Substitutions in a nanobody modelled against an EthD domain-containing protein

The target is an EthD domain-containing protein from Sphingomonadales, possibly a single domain of it, with the sequence: MLKAMVLLKRRPDLTVAQFREIYETGHAKLGERLLTGRAVRYMRRYLNGIPNPVTGVPEETEYDVATEMWFADRESFESAMAMLGTPEIMAEVAADEETLFDRSRNRFFTLEERESACVAEAAE

The starting nanobody, numbered sequentially along its chain, is: EVQLVESGGGLVQAGGSLRLFCAASGFTVSDYGMAWLRQAPGKRREWVALIYKSGIIVYADSVKDRFTISRDNAKNTVSLQMNSLKPEDTAIYFCARKPDGRFELWGQGTQVTVSS

In silico complex, binder last:
Amino acid sequence: MLKAMVLLKRRPDLTVAQFREIYETGHAKLGERLLTGRAVRYMRRYLNGIPNPVTGVPEETEYDVATEMWFADRESFESAMAMLGTPEIMAEVAADEETLFDRSRNRFFTLEERESACVAEAAE
Amino acid sequence: EVQLVESGGGLVQAGGSLRLFCAASGFTVSDYGMAWLRQAPGKRREWVALIYKSGIIVYADSVKDRFTISRDNAKNTVSLQMNSLKPEDTAIYFCARKPDGRFELWGQGTQVTVSS
């Protein structure tokens, strides 16, 4: 499983609520169409800020969402990236992103995960 | 039978104003996101104004505070009021529908020419 993540910031003229609504009803549908048959998972992890633990001051979050795409293997990931990099698809995606994101803030990653065995018996 | 027809383009001097209209048939404009795009000679088609189904409005930075998109549900039209026009605004302007994050279904366009 190869997991990719992109950190995204909303346009300054959108509220968080407007951003989340537009993403789920519009841009997410575009992503579903392009990634159907290519990705194993496609999800938006919306970020709810907590106050800075060092300063105690509430701050505007650097990012509003971590969008994840999961692929069966590296071949599937590279094939999807090649498809998204074609001029027509790249232009279509870019045009939609400009209506929703501050695209200068986009940050892309692949993830390497290390998991610890943790046993918690308390229900929360 | 679903169709968009743009009108209201023309020749105008810099600093002037124009109002563009987009008439929709075969669907209801309030059920979709609706947008204005433009294409200058030798350039890609770029969006300039968008009104989402919910009524949220966004503008491209290059036209913000000069252009106003509006929707008239009774007439099933979308319009673009363009003020303080610049020669850089010279382009063919297209109306489009945006159902699922993509721009689709545009008409033949209307030419706007801004002279100095």
């Amino acid at each position: 499983m190869l997991k990719a993540m992109v950190l995204l910031k909303r346009r300054p003229d959108l509220t968080v609520a407007q951003f989340r609504e537009i993403y789920e009803t519009g841009h997410a549908k575009l992503g579903e169409r392009l990634l159907t048959g290519r990705a194993v998972r496609y999800m938006r992890r919306y970020l709810n800020g907590i106050p800075n633990p060092v300063t105690g001051v509430p701050e505007e979050t650097e990012y509003d969402v971590a969008t994840e795409m999961w692929f069966a293997d590296r071949e599937s990931f590279e094939s999807a990236m090649a498809m998204l990099g074609t001029p027509e698809i790249m232009a279509e995606v870019a045009a939609d992103e400009e209506t929703l994101f501050d695209r200068s803030r986009n940050r892309f990653f692949t993830l390497e995960e290390r998991e610890s065995a943790c046993v918690a018996e308390a229900a929360e | 039978e679903v169709q968009l027809v743009e009108s209201g383009g023309g020749l105008v001097q810099a600093g002037g104003s124009l109002r563009l209209f987009c008439a929709a048939s075969g669907f209801t404009v309030s059920d979709y996101g609706m947008a204005w795009l433009r294409q200058a000679p030798g350039k890609r088609r770029e969006w300039v104004a968008l009104i989402y189904k919910s009524g949220i409005i966004v503008y491209a930075d290059s036209v913000k505070d000069r252009f106003t998109i509006s929707r008239d549900n009774a007439k099933n039209t979308v319009s673009l009021q363009m003020n303080s026009l610049k020669p850089e605004d010279t382009a063919i302007y297209f109306c489009a529908r945006k159902p699922d994050g993509r721009f689709e279904l545009w008409g033949q366009g209307t030419q706007v020419t801004v002279s100095s």

All structures and effects on binding described here are computational predictions, and none has been measured.

The first trial, Ser54Gly/Tyr59Gly, removes two side chains from the nanobody's CDR2. Ser54 has no steady contact with the target, while the backbone of Tyr59 hydrogen bonds to target Arg11. The modelled interaction gets weaker, and the variant cannot be placed reliably on the target. Two glycines may loosen the segment that presents this backbone bond, although their effects cannot be separated.

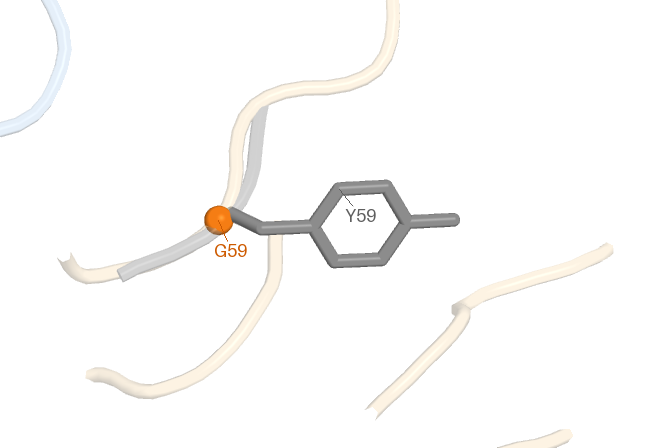
Tyr59Gly, with no target residue near enough to draw; in the close-ups, old side chains are gray, new ones orange and target residues blue. Throughout, dashed lines are the polar contacts of just the one model drawn; only those that persist from model to model count as bonds in the text.

Tyr52His/Phe103Leu alters two aromatic residues. In CDR2, Tyr52 rests against target Ile22 and hydrogen bonds to Thr99, including its backbone; in CDR3, Phe103 lies against target Ala95. The pair is predicted to be tolerated, with no clear gain, and the starting sequence remains the working design. His52 keeps the Ile22 contact but loses the hydrogen bonds, and Leu103 finds no steady partner. New contacts may compensate: Ser54 hydrogen bonds to target Glu21, and Val58 meets target Arg11 and Thr99.

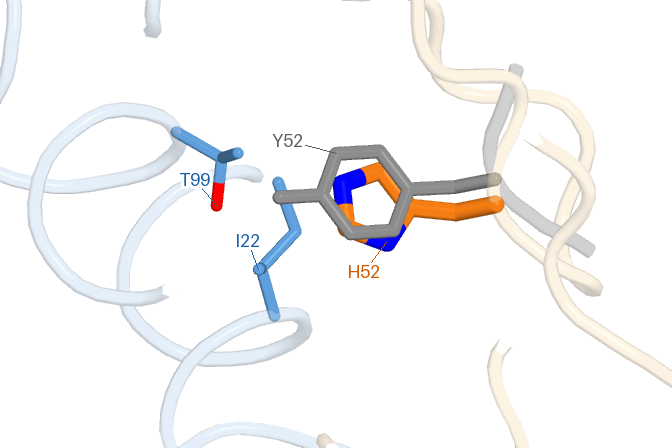
Tyr52His beside target Ile22 and Thr99.

Lys98Tyr replaces the CDR3 lysine that forms a salt bridge with target Asp96. The variant ranks worse and has no dependable binding geometry. In this loop, the neutral ring apparently fails to make up for the lost charge pair.

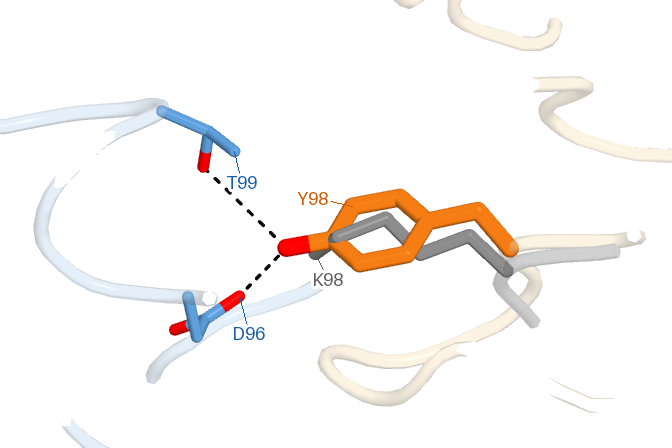
Lys98Tyr with target Asp96 and Thr99.

Gly101Lys adds a long, charged side chain where CDR3 grazes target Gly26, Leu30 and Asp96. The substitution is predicted to diminish binding, and no convincing complex emerges. Although lysine could in principle pair with Asp96, the loop probably runs too close to the target helices to accommodate it.

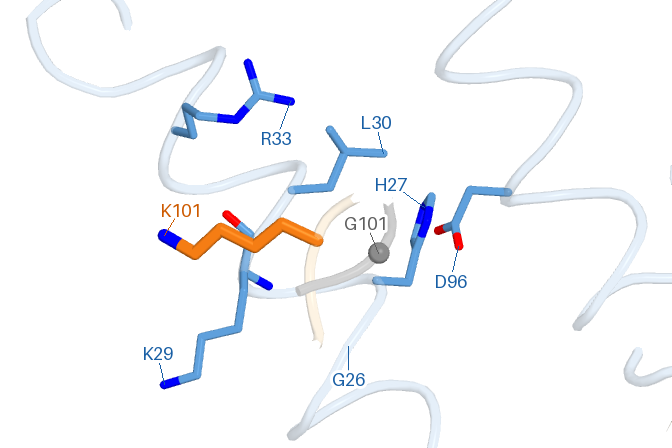
Gly101Lys laid onto the earlier design's pose, among target Gly26, His27, Lys29, Leu30, Arg33 and Asp96.

Ser30Lys/Lys98Tyr combines a change at a CDR1 serine that has no steady target contact with replacement of the lysine bridging to target Asp96. The modelled interaction is weaker, and the nanobody's placement is uncertain. Since Lys98Tyr alone behaves similarly, little can be inferred about Lys30 except that it offers no rescue.

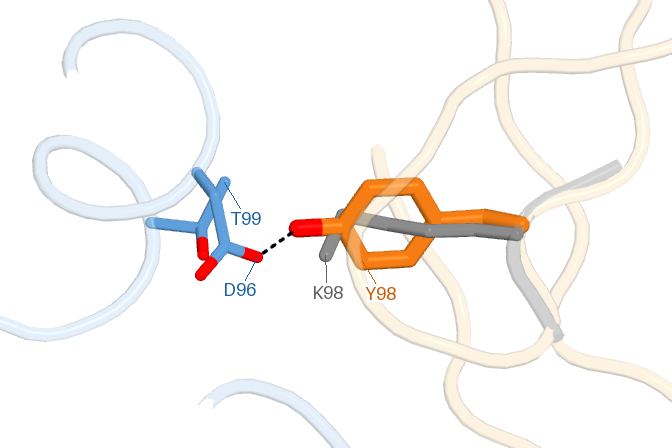
Lys98Tyr, one of the paired substitutions, near target Asp96 and Thr99.

Tyr52Phe removes only the hydroxyl from the ring that contacts target Ile22 and hydrogen bonds to Thr99. This is predicted to boost binding, and the variant becomes the working design. Phe52 stays against Ile22 without either hydrogen bond. Nonpolar contact seems to be what matters here: a hydroxyl must shed water to enter an interface, and its bonds to Thr99 may not repay that cost.

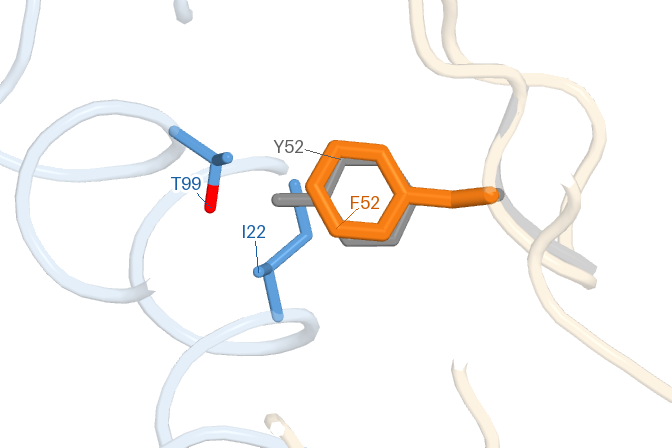
Tyr52Phe alongside target Ile22 and Thr99.

Tyr59Met puts a flexible side chain on the CDR2 residue whose backbone bonds to target Arg11. It ranks worse than the working design and yields no trustworthy pose. The contacts do not explain this, because methionine has the same backbone groups. The tyrosine ring may support the local structure of the nanobody.

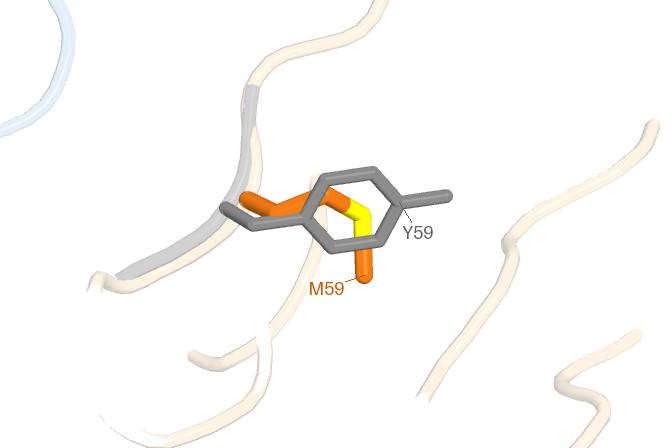
Tyr59Met, with no target residue close enough to be shown.

Leu50Glu introduces an acid at the start of CDR2, where leucine sits against target Thr99. The change is predicted to be severely damaging, leaving the complex poorly defined. A carboxylate would be costly to bury in place of leucine, and the nearby target residues Asp96 and Glu98 may also repel it.

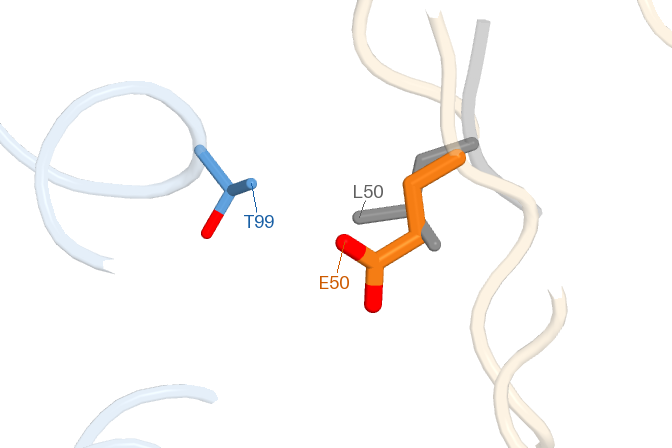
Leu50Glu next to target Thr99.

Phe52Tyr/Ser54Ala restores the hydroxyl to the ring against target Ile22 and removes one from Ser54, which now brushes target Glu21. The modelled interaction weakens, with no reliable placement. This agrees with a preference for phenylalanine at 52, but the starting design holds its pose with tyrosine, so Ala54 may contribute as well.

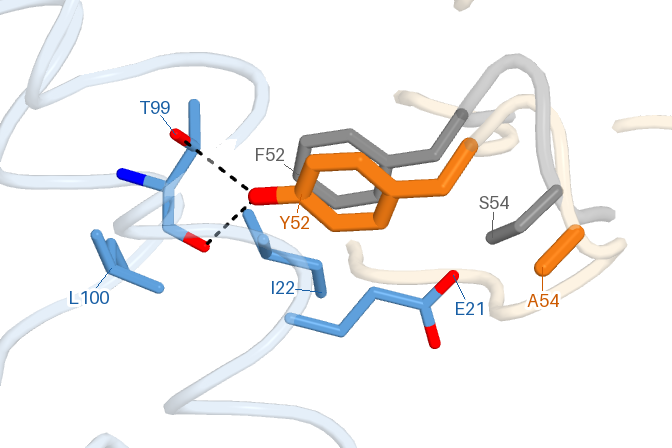
Phe52Tyr/Ser54Ala with target Glu21, Ile22, Thr99 and Leu100.

Lys98Arg retains the positive charge that pairs with target Asp96 while enlarging the group that carries it. The variant ranks worse. Arg98 still forms the salt bridge, and elsewhere framework Trp47 gains contact with target Ala95 and Val58 with target Thr99. These contacts do not account for the decline, but they suggest that a charge pair alone does not determine how well a residue fits here.

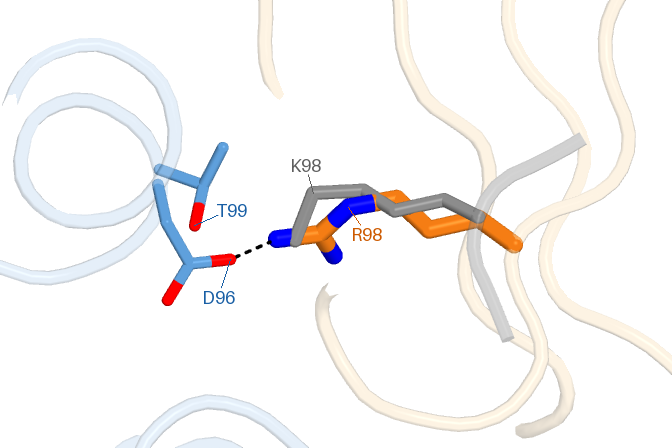
Lys98Arg near target Asp96 and Thr99.

Lys98Tyr is next tried with Phe52 present, again replacing the salt bridge to target Asp96. Predicted binding falls sharply, and the nanobody has no settled position. The change in CDR2 evidently does not help this CDR3 accept the ring.

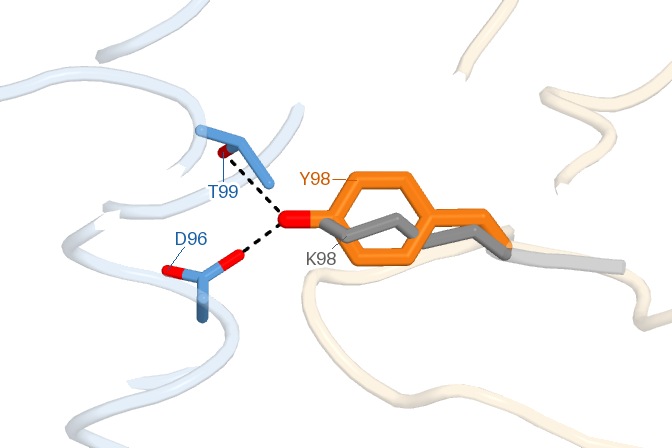
Lys98Tyr in the Phe52 background, with target Asp96 and Thr99.

Arg102Asp reverses a CDR3 charge with mixed surroundings: Arg102 forms a salt bridge with target Glu92 but also lies against the like-charged target Arg33. The modelled interaction becomes much weaker, and no credible pose remains. Aspartate might complement Arg33, but it is short and would turn the attraction to Glu92 into repulsion. The Glu92 pairing probably matters more.

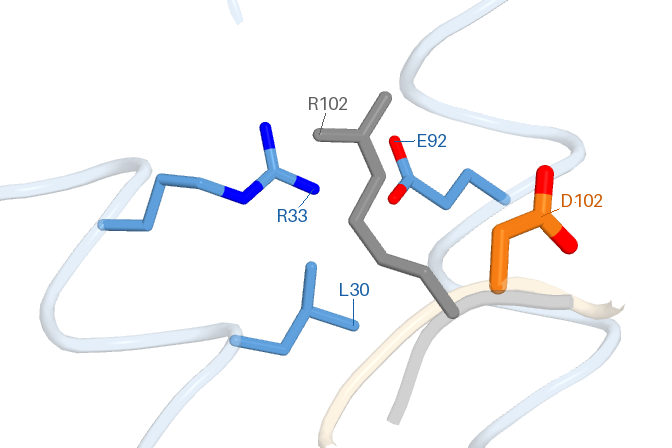
Arg102Asp among target Leu30, Arg33 and Glu92.

Lys98Asn offers target Asp96 a short, neutral amide in place of its lysine partner. This is predicted to diminish binding greatly, and the docking is unresolved. Asparagine can donate hydrogen bonds, but it lacks the charge and probably the reach to engage the aspartate.

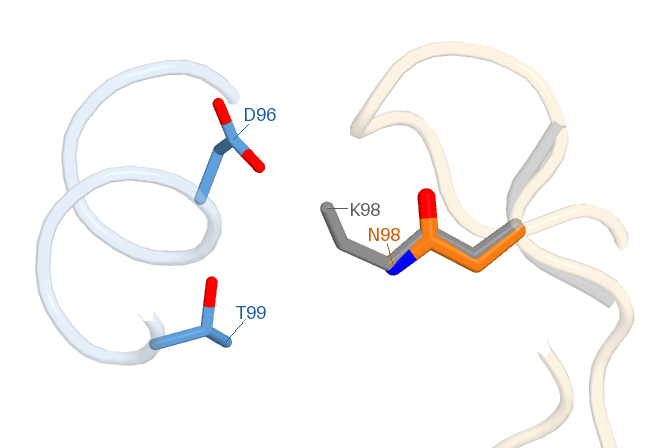
Lys98Asn laid onto the earlier design's pose, with target Asp96 and Thr99.

Gly101Phe places an aromatic ring at the CDR3 glycine that lightly contacts target Gly26, Leu30 and Asp96. The variant ranks far worse and cannot be positioned with confidence. That both a charged and a nonpolar side chain fare poorly points to a lack of room, or to a backbone shape that needs glycine.

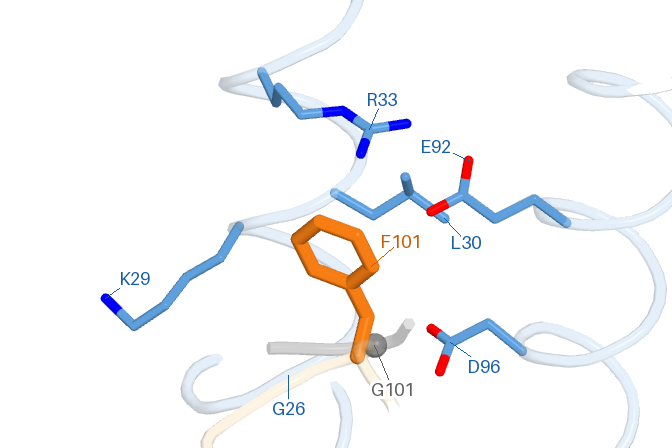
Gly101Phe surrounded by target Gly26, Lys29, Leu30, Arg33, Glu92 and Asp96.

Ser54Lys/Ile56Arg adds two positive charges to CDR2, where Ser54 skims target Glu21 and Ile56 lies against target Gln18 and Ile22. The pair is predicted to be highly damaging, and the model finds no reliable arrangement. Any attraction to Glu21 may be outweighed by the loss of isoleucine's compact nonpolar contact, though neither substitution is tested alone.

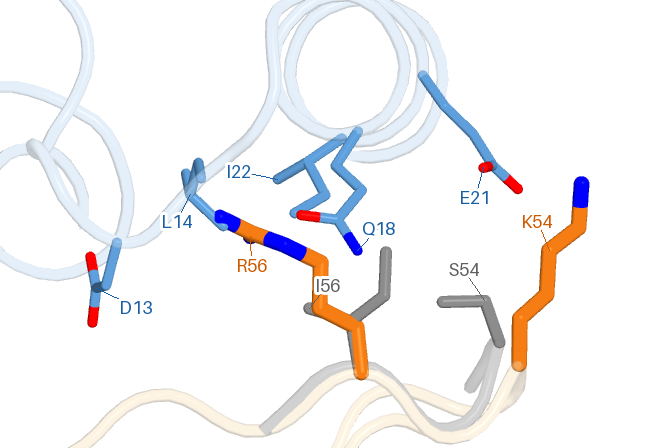
Ser54Lys/Ile56Arg laid onto the earlier design's pose, near target Asp13, Leu14, Gln18, Glu21 and Ile22.

Pro99Asn/Asp100Gly changes adjacent CDR3 residues. Pro99 has no steady target contact, while Asp100 rests against target Lys29 and hydrogen bonds through its backbone to Arg33. The modelled interaction gets stronger, and both substitutions enter the working design. Asn99 only brushes Arg33; Gly100 keeps the bond to Arg33 and adds a backbone-to-backbone hydrogen bond with target Leu30. Removing a rigid proline and introducing glycine plausibly lets the loop settle against the helix, but the credit belongs to the pair.

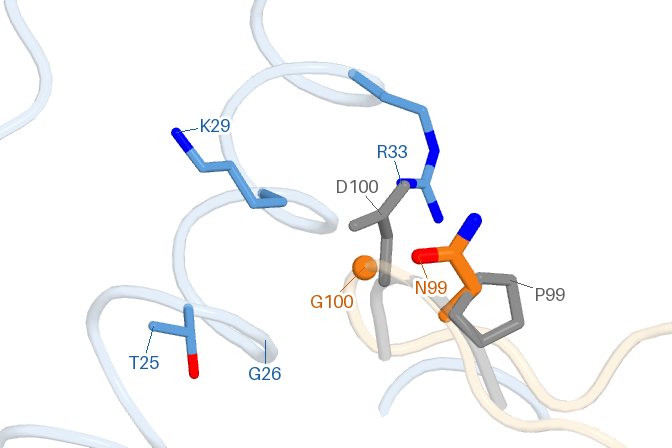
Pro99Asn/Asp100Gly beside target Thr25, Gly26, Lys29 and Arg33.

Tyr59Met is now applied to the design with the altered CDR3, in which the Tyr59 backbone still bonds to target Arg11. It ranks far worse. Met59 makes only glancing contact with Arg11, and the hydrogen bond is lost. This supports the inference that the tyrosine side chain helps hold its own backbone in position.

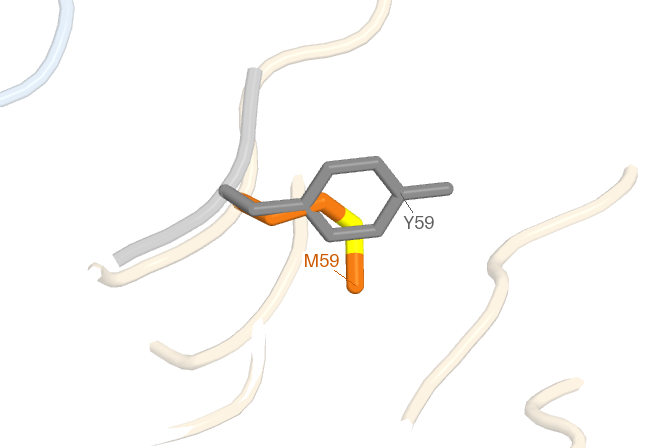
Tyr59Met in the Asn99/Gly100 background, with no target residue within drawing range.

Gly101Trp brings the largest side chain to a glycine that now lies lightly against target Gly26, Leu30, Arg33 and Asp96. Predicted binding is greatly diminished, with no well-defined complex. Even the altered loop appears to leave no space for bulk at this position.

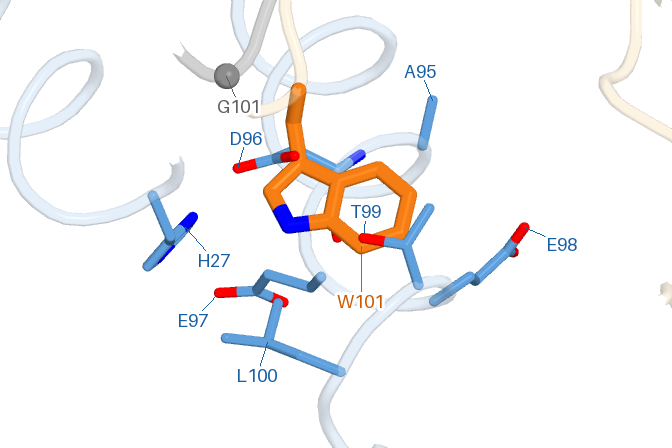
Gly101Trp laid onto the earlier design's pose, with target His27 and the stretch from Ala95 to Leu100.

Lys98Tyr is tried beside Asn99 and Gly100, where the lysine still forms its salt bridge with target Asp96. The substitution is predicted to be advantageous and is carried forward. Tyr98 hydrogen bonds to Asp96 and lies against both that residue and target Gly26, while Val58 gains contact with target Thr99. The only difference from the previous attempt is Pro99Asn/Asp100Gly, which presumably allows the loop to seat the ring between the two target helices. The value of a substitution can thus reverse when its neighbours change.

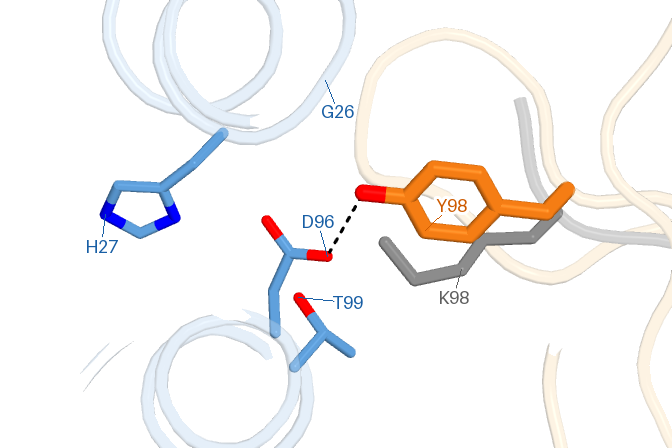
Lys98Tyr among target Gly26, His27, Asp96 and Thr99.

This variant, Tyr52Phe/Lys98Tyr/Pro99Asn/Asp100Gly, is the best design overall. It ranks far better than the start, although its interface is predicted with only moderate confidence. Its sequence is: EVQLVESGGGLVQAGGSLRLFCAASGFTVSDYGMAWLRQAPGKRREWVALIFKSGIIVYADSVKDRFTISRDNAKNTVSLQMNSLKPEDTAIYFCARYNGGRFELWGQGTQVTVSS

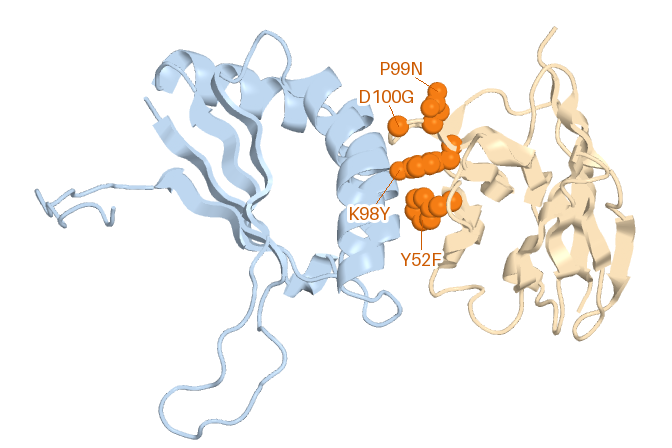
The whole final complex, with the target pale blue, the nanobody pale orange and the side chains that differ from the start as orange spheres.

For this target, the predictions favor nonpolar side chains against Ile22 and Thr99. The nanobody supplies Phe52 and Ile56 to the former, and Leu50, Val58 and Trp47 to the latter. Trp47, never varied, also contacts target Ala95 and Glu98. Tyrosine is preferred at nanobody position 59, where the backbone bonds to target Arg11.

In CDR3, the predictions favor a close backbone approach, with Gly100 bonding to target Leu30 and Arg33, and Gly101 to target Gly26. Position 98 calls for a long side chain that can bond to target Asp96: lysine in the original loop, or tyrosine once Asn99 and Gly100 are present. Arg102 is worth keeping for target Glu92, despite the nearby Arg33. The changes to avoid, on these predictions, are acids at nanobody positions 50 and 102, bulk at 101, arginine or asparagine at 98 in the original loop, loss of the ring at 59, and paired positive charges at 54 and 56.